# Fitting a minibinder to a Tetrahymena protein

A phenylalanine at the end of an early helix marks this site, where several parts of the binder meet one aromatic ring. It belongs to the target, a carboxymuconolactone decarboxylase family protein from Tetrahymena thermophila.

Target sequence: MTEQKQKQVFEKIEKHFGFLPNLFKNFDGFPVGAEAFATFASLIIEHTPENKLPLLQPEIEYLGVKTSEENQCKYCQTHHQTALQQLLKDASNTIPENKRAALDNLAHIIAKEPHKAGNDVLKNKFKEAGYTDAQFKHAVMVVNVFCVSNRWNLANSTGIEENFNLIYKLG

Starting binder, 73 residues: SSSLKEDIEFIKELAKDPEFRAFFKRQMFFGKANNFDFLYEYYDPETTERIKEIIKKFIRQLKFPSSLSFLFQ

Predicted structure:
Amino acid sequence: MTEQKQKQVFEKIEKHFGFLPNLFKNFDGFPVGAEAFATFASLIIEHTPENKLPLLQPEIEYLGVKTSEENQCKYCQTHHQTALQQLLKDASNTIPENKRAALDNLAHIIAKEPHKAGNDVLKNKFKEAGYTDAQFKHAVMVVNVFCVSNRWNLANSTGIEENFNLIYKLG
Amino acid sequence: SSSLKEDIEFIKELAKDPEFRAFFKRQMFFGKANNFDFLYEYYDPETTERIKEIIKKFIRQLKFPSSLSFLFQ
Repeated sequence: MTEQKQKQVFEKIEKHFGFLPNLFKNFDGFPVGAEAFATFASLIIEHTPENKLPLLQPEIEYLGVKTSEENQCKYCQTHHQTALQQLLKDASNTIPENKRAALDNLAHIIAKEPHKAGNDVLKNKFKEAGYTDAQFKHAVMVVNVFCVSNRWNLANSTGIEENFNLIYKLG
Repeated sequence: SSSLKEDIEFIKELAKDPEFRAFFKRQMFFGKANNFDFLYEYYDPETTERIKEIIKKFIRQLKFPSSLSFLFQ
């Protein structure tokens, strides 16, 4: 039963992306973990017509880069940087410098020093860059999702996939 | 439809040509419209279409991790 559910989940992922990311391969033998992670991540990081999120997609991927830098996860940093680079091909996706500074600080505090976030200190500083309360709450959850994937990939020593190694070697 | 392993090996063989490597880099990393003019001049139509399909697959792969909601469909 569990193995059949794993096969279905992995087939959906592979069909959608054209490859099975090593992050998901590492859930082999633990398919409920793959499903739980994918559910949590998709709700927090992906805009859909049914789920418009407070932060813009470039801001979400930028937090992915910065969170992964803070947690020293090369696998995660590589994929988030690649996804951000694809988005930044459209100049309208450029993030203003003051907002990048706010995102940097939020990622650092939530990933490394969450005990310093309380009593509205982090929230008020983040909102000084022009963000709303909803965007603050969303940003915290985005960093949390990426901390989960960072820790998962570090714990499994997740390596960069061969297709990405090829793309970067030829680039 | 070819497998990922087959696509990787095919691209590795073509990438022995520096002109193909430059083309591939432009497709993967630079943001203007896909320009396939190089392929039409250097390869037969069947090979050209195969390369175009592989490029589309790889570009889709570059969008990971931003799209996971398909798992709830």

All structures and outcomes here are computed, not measured. Mutated residues belong to the binder, and the partners they touch belong to the target.

## 1. Positions 28, 30 and 71

M28 packs against I167 and hydrogen-bonds through its backbone to Q86, F30 grazes K89, and L71 rests on K12 and I13. What does M28→Y/F30→A/L71→F do?

The calculation strongly disfavors it. No reliable binding geometry emerges, so contacts cannot explain the loss.

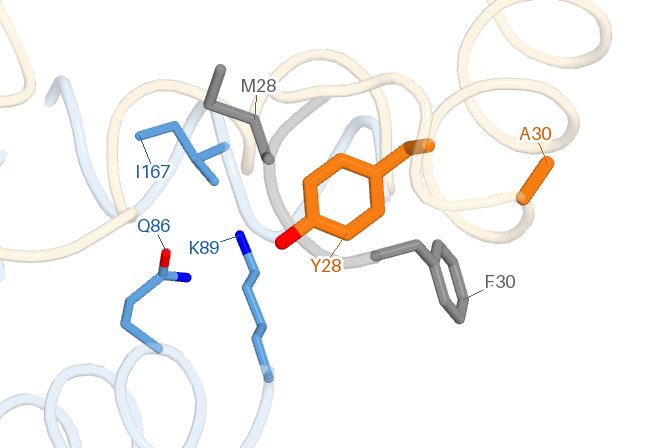
M28→Y/F30→A overlaid on the earlier pose near Q86, K89 and I167, with old side chains gray, new ones orange and target residues blue. Here and below, any dashes link polar atoms that lie close in one sampled model; the discussion ignores those that don't recur across predictions.

## 2. Positions 25, 68 and 71

K25 touches G171, while L68 lies against F17, F24 and S42. How does K25→T/L68→N/L71→V fare?

It too is strongly disfavored, and its placement is uncertain. Putting a polar amide against two rings may be costly.

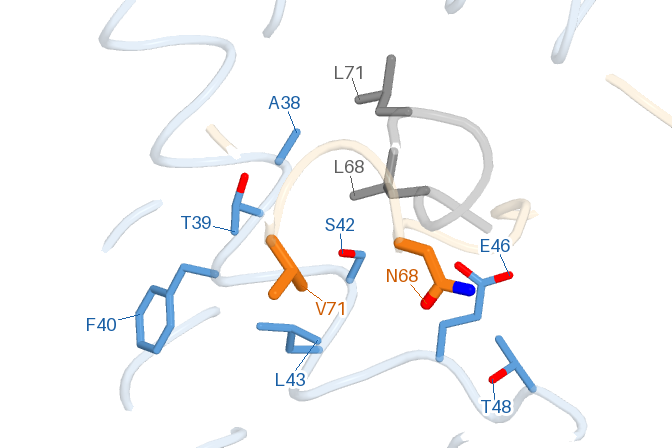
L68→N/L71→V overlaid on the earlier pose near A38, S42 and E46.

## 3. Positions 8, 29 and 67

I8 contacts E162, N163 and L166; F29 covers I167, Y168 and G171; S67 hydrogen-bonds to H16 and E46. What follows from I8→V/F29→R/S67→H?

The candidate is disfavored. Without a dependable pose, the cause remains open.

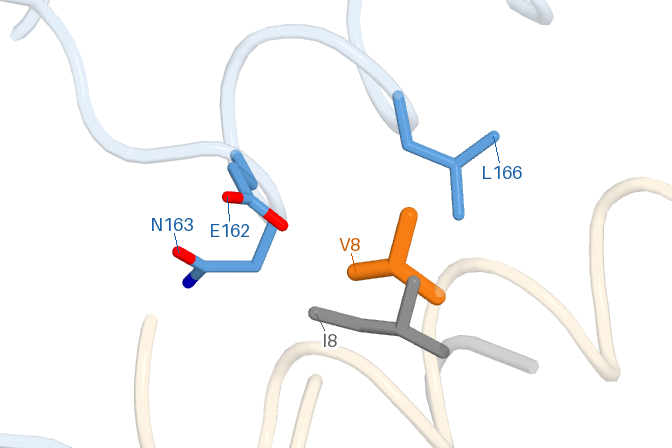
I8→V beside E162, N163 and L166.

## 4. Positions 64, 67 and 70

F64 sits among F17, F19, P21, F24 and H79, and F70 against K12, I13, H16 and F17. What about F64→H/S67→K/F70→S?

The calculation goes heavily against it and gives no trustworthy pose. Losing two hydrophobic partners of F17 is a plausible cause.

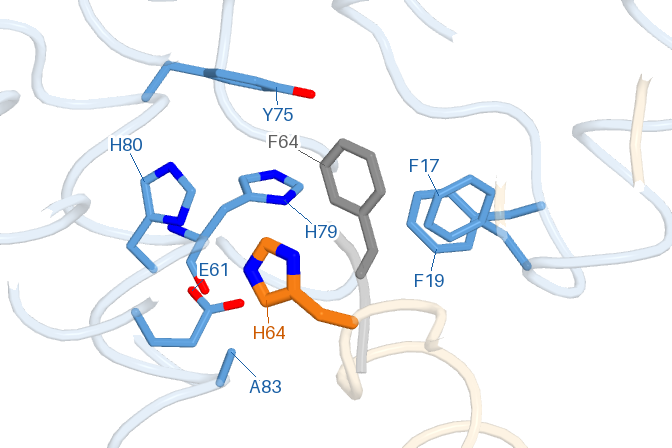
F64→H near F17, F19, Y75 and H79.

## 5. Positions 8, 24 and 58

The binder's F24 packs against I167 and L170, and its F58 against L166 and I167. How does I8→M/F24→M/F58→Y compare?

This set is strongly disfavored, with no settled pose. The changes are fairly conservative, so side-chain shape may matter here.

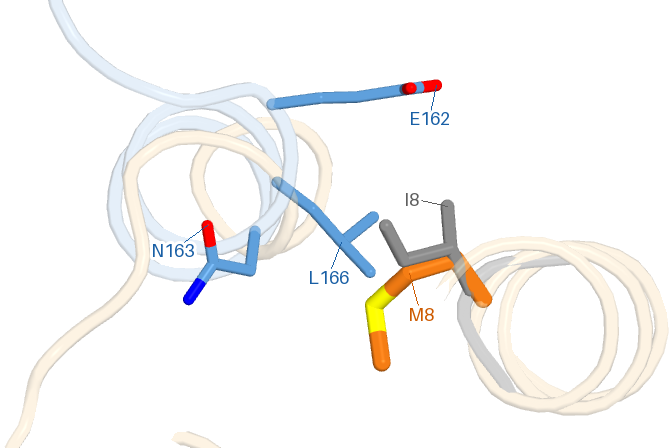
I8→M overlaid on the earlier pose beside E162, N163 and L166.

## 6. Positions 11, 24 and 61

I11 touches L166, while Q61 lies against G18 and F19 and hydrogen-bonds to N163 and the G18 backbone. What does I11→M/F24→L/Q61→K bring?

It is strongly disfavored and cannot be placed reliably. Burying a lysine could be expensive, though the binder also loses a ring.

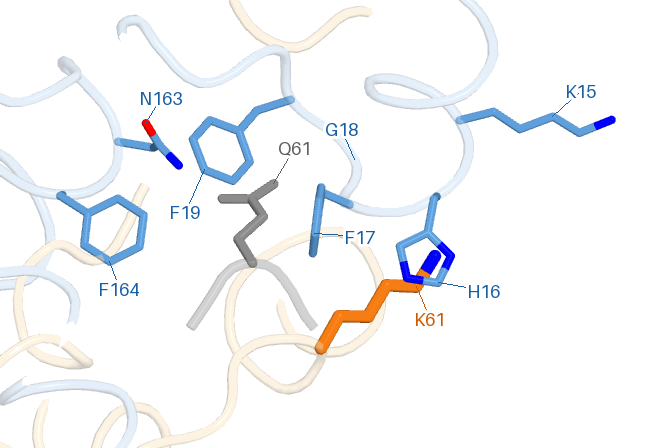
Q61→K overlaid on the earlier pose near G18, F19 and N163.

## 7. Positions 11 and 25

I11 and K25 meet L166 and G171 at the target's C-terminal end. What happens with I11→E/K25→E?

Again the calculation is strongly unfavorable, and the starting design remains the best design so far. The pose is uncertain, but a carboxylate would be a poor partner for leucine.

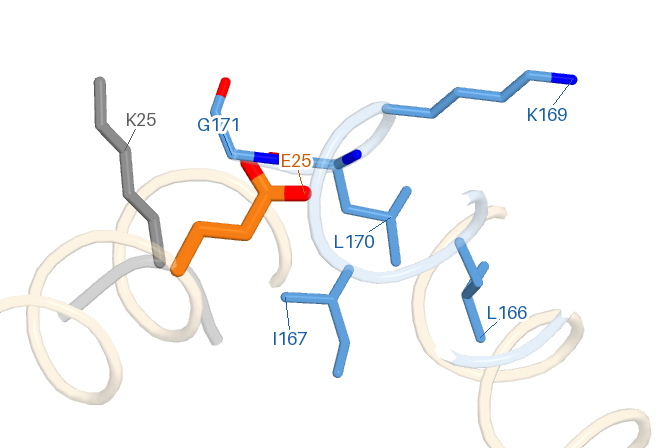
K25→E overlaid on the earlier pose near K169, L170 and G171.

## 8. Positions 60 and 65

R60 leans on F17, and P65 on H79 and H80. Where does R60→M/P65→F lead?

The calculation favors it, and both mutations carry forward. M60 keeps the F17 contact, while F65 retains both histidines and reaches L23, F37, Y75, C76 and S149. The ring probably fills a pocket that proline only borders, although its contribution is not isolated.

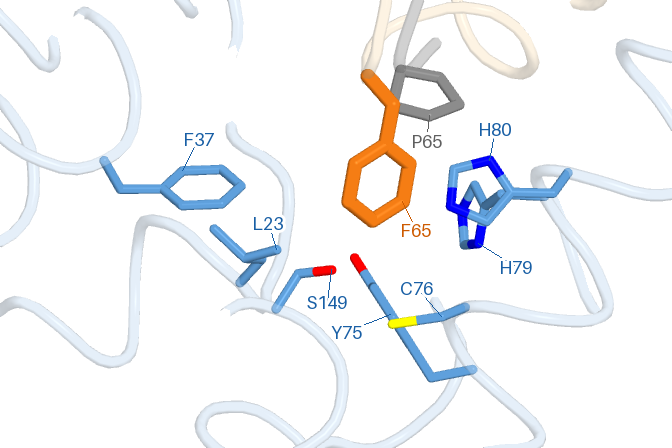
P65→F among L23, F37, Y75, H79, H80 and S149.

## 9. Positions 12, 58 and 61

The binder's K12 touches L166 and forms a salt bridge with E162. F58 covers L166 and I167, and Q61 now hydrogen-bonds to N163 and the F17 backbone. What comes of K12→E/F58→W/Q61→F?

This candidate is favored and becomes the best design so far. E12 pairs with K169, W58 adds N163, and F61 contacts F17, F19, P21, H79, E161, N163 and F164. Broader packing may outweigh the lost hydrogen bonds, but the three mutations cannot be credited separately.

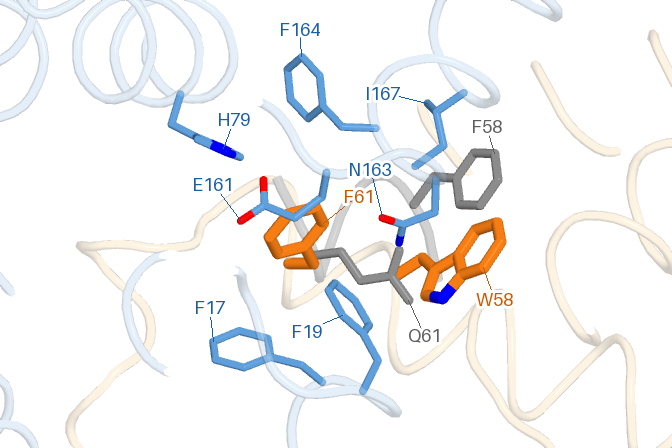
Q61→F/F58→W near F17, F19, H79, N163, F164 and I167.

## 10. Positions 8 and 29

I8 still meets E162, N163 and L166, and F29 lies on Y168 and G171. How does I8→V/F29→R fare in this setting?

The calculation is essentially indifferent, and neither mutation is kept. V8 preserves its partners, while R29 touches K89 and hydrogen-bonds to the G171 backbone. Candidate 3 may therefore have suffered from S67→H, or from its different background.

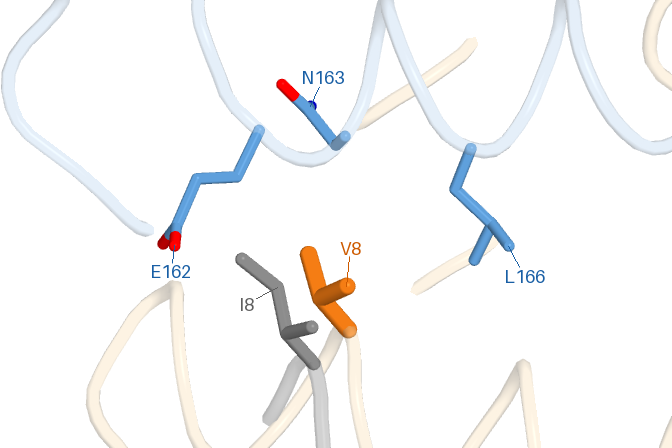
I8→V against E162, N163 and L166.

## 11. Positions 30, 63 and 67

F30 now packs against K89, K63 only brushes E61 and A83, and S67 hydrogen-bonds to H16. What does F30→G/K63→N/S67→N do?

It is favored, and all three mutations join the best design so far. G30 hardly reaches K89, N63 stays peripheral, and N67 keeps a hydrogen bond to H16. These contacts do not explain the gain; glycine and asparagine may suit the loops' conformations.

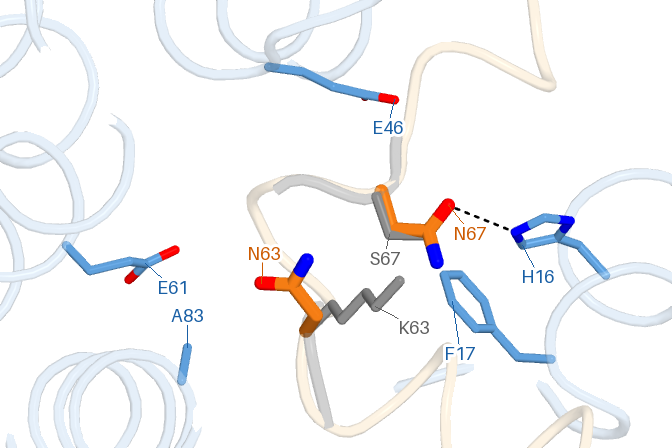
S67→N/K63→N near H16, E46, E61 and A83.

## 12. Positions 62 and 64

L62 packs against T82, F164 and I167, and F64 against F17, P21, L23, F24, Y75 and H79. What is the effect of L62→F/F64→M?

The pair is neither favored nor disfavored, and is left behind. F62 adds N163, while M64 loses Y75. Methionine seems able to supply much of the ring's hydrophobic packing.

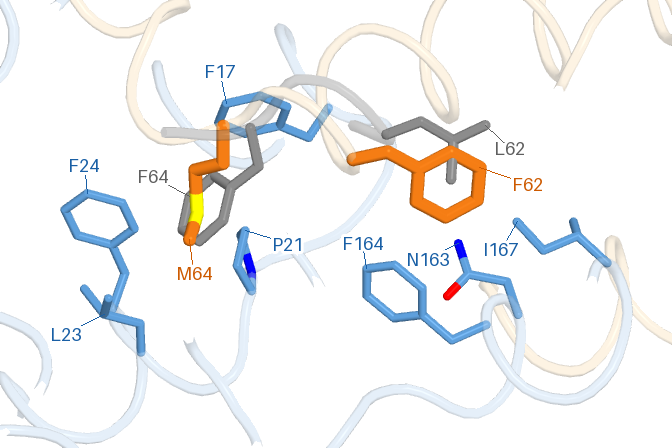
F64→M/L62→F near F17, P21, F24, F164 and I167.

## 13. Positions 8, 29 and 60

F29 now covers I167, Y168 and G171, with a backbone hydrogen bond to K89, and M60 touches H16 and F17. What about I8→V/F29→R/M60→R?

The calculation disfavors it. V8 keeps its partners and R60 adds a hydrogen bond to the H16 backbone, but R29 abandons the ring's packing and sits near positively charged K89. Repulsion could contribute, although R29 was tolerated in candidate 10.

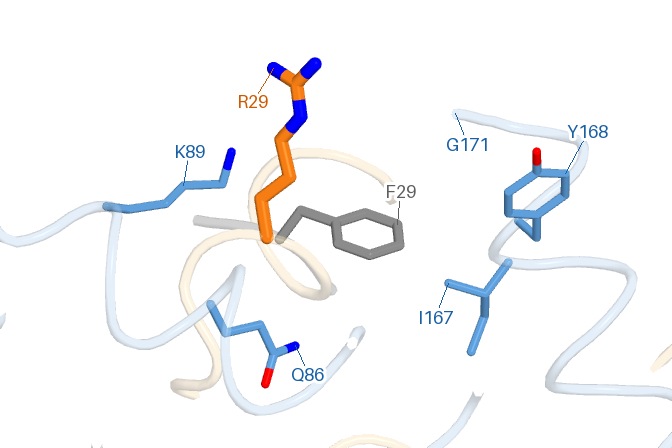
F29→R near K89, I167, Y168 and G171.

## 14. Positions 21, 60 and 72

R21 hydrogen-bonds to the backbones of K169 and L170, and F72 rests on A38 and T39. How does R21→K/M60→R/F72→N compare?

It comes out about level and is not adopted. K21 loses both hydrogen bonds, while N72 forms new ones to T39 and S42, and R60 to the H16 backbone. These exchanges may cancel.

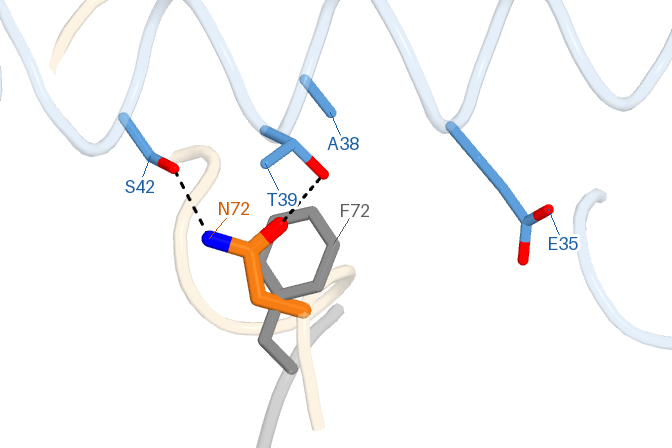
F72→N beside A38, T39 and S42.

## 15. Positions 4, 12 and 64

L4 touches F19 and N163, E12 touches L166, and F64 remains in its aromatic cluster. What follows from L4→W/E12→F/F64→M?

The calculation strongly disfavors this combination. M64 keeps its partners, W4 trades F19 for I167, and F12 adds L170, but I8 and I11 lose contacts. The two bulky rings may displace the binder's first helix.

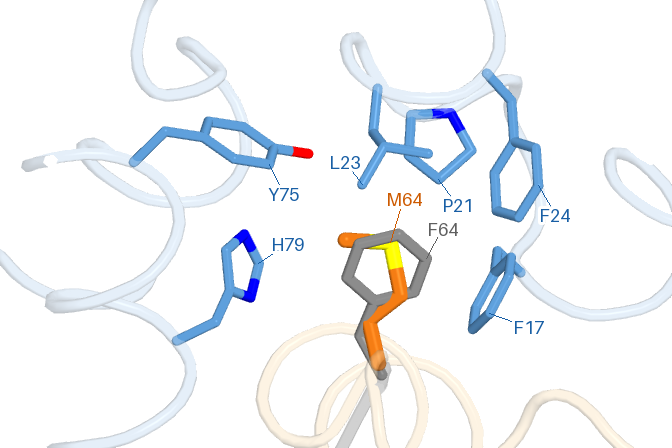
F64→M among F17, P21, L23, F24, Y75 and H79.

## 16. Positions 60 and 62

M60 lies on H16 and F17, and L62 on T82, F164 and I167. What does M60→R/L62→F give?

It is disfavored, although each mutation has appeared in a neutral candidate. R60 bonds to the H16 backbone and F62 adds N163, but the binder's R21 loses its hydrogen bonds and its F24 leaves I167. A shift of the second helix may be responsible.

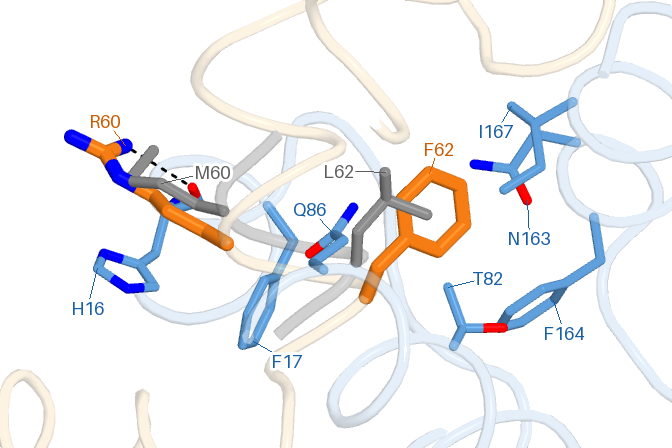
L62→F/M60→R near H16, F17, T82, F164 and I167.

## 17. Positions 7 and 62

D7 has no lasting partner, while L62 sits against T82, F164 and I167. How does D7→N/L62→F fare?

The calculation disfavors it. N7 also lacks a partner, and F62 adds A83 and Q86, while W58 loses F19 and F61 loses N163. The larger ring may disturb its neighbors, though candidate 12 accommodated it.

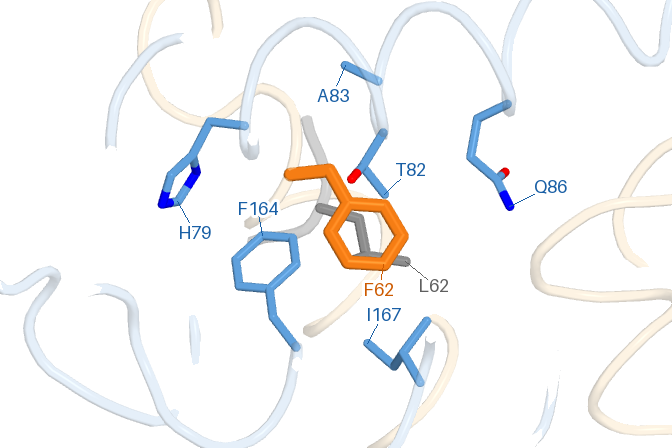
L62→F near T82, A83, Q86, F164 and I167.

## What this target wants

Candidate 11 is the best overall. It carries K12→E/F30→G/F58→W/R60→M/Q61→F/K63→N/P65→F/S67→N and is strongly favored over the start, with a confidently predicted interface.

Final sequence: SSSLKEDIEFIEELAKDPEFRAFFKRQMFGGKANNFDFLYEYYDPETTERIKEIIKKWIMFLNFFSNLSFLFQ

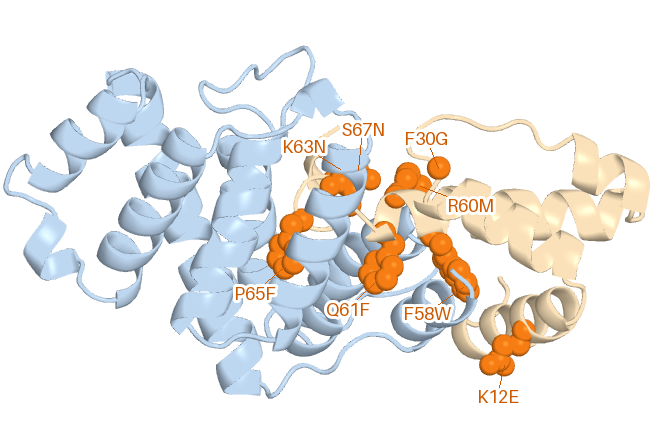
The final complex, with the target pale blue, the binder pale orange and the changed side chains as orange spheres.

The predictions favor a hydrophobic core built from binder positions 58 to 70. W58 and F61 span the target's F19 and N163, F65 reaches toward L23 and F37, and M60, F64, L68 and F70 surround F17. Leucine is the safer choice at 62, since no candidate with phenylalanine there improves.

The binder's first two helices supply I8, I11, F24 and F29 to cover the target's L166 to L170. Polar groups suit the edges, where binder R21 meets the C-terminal backbone, N67 meets H16 and S69 meets E46. Position 72 appears to accept either a ring or an amide.

The calculations argue against combinations that put polar or charged groups at binder positions 11, 64, 68 or 70, replace its F24, or crowd its first helix with large rings. Every candidate changes several residues, so these preferences remain inferences about predicted binding.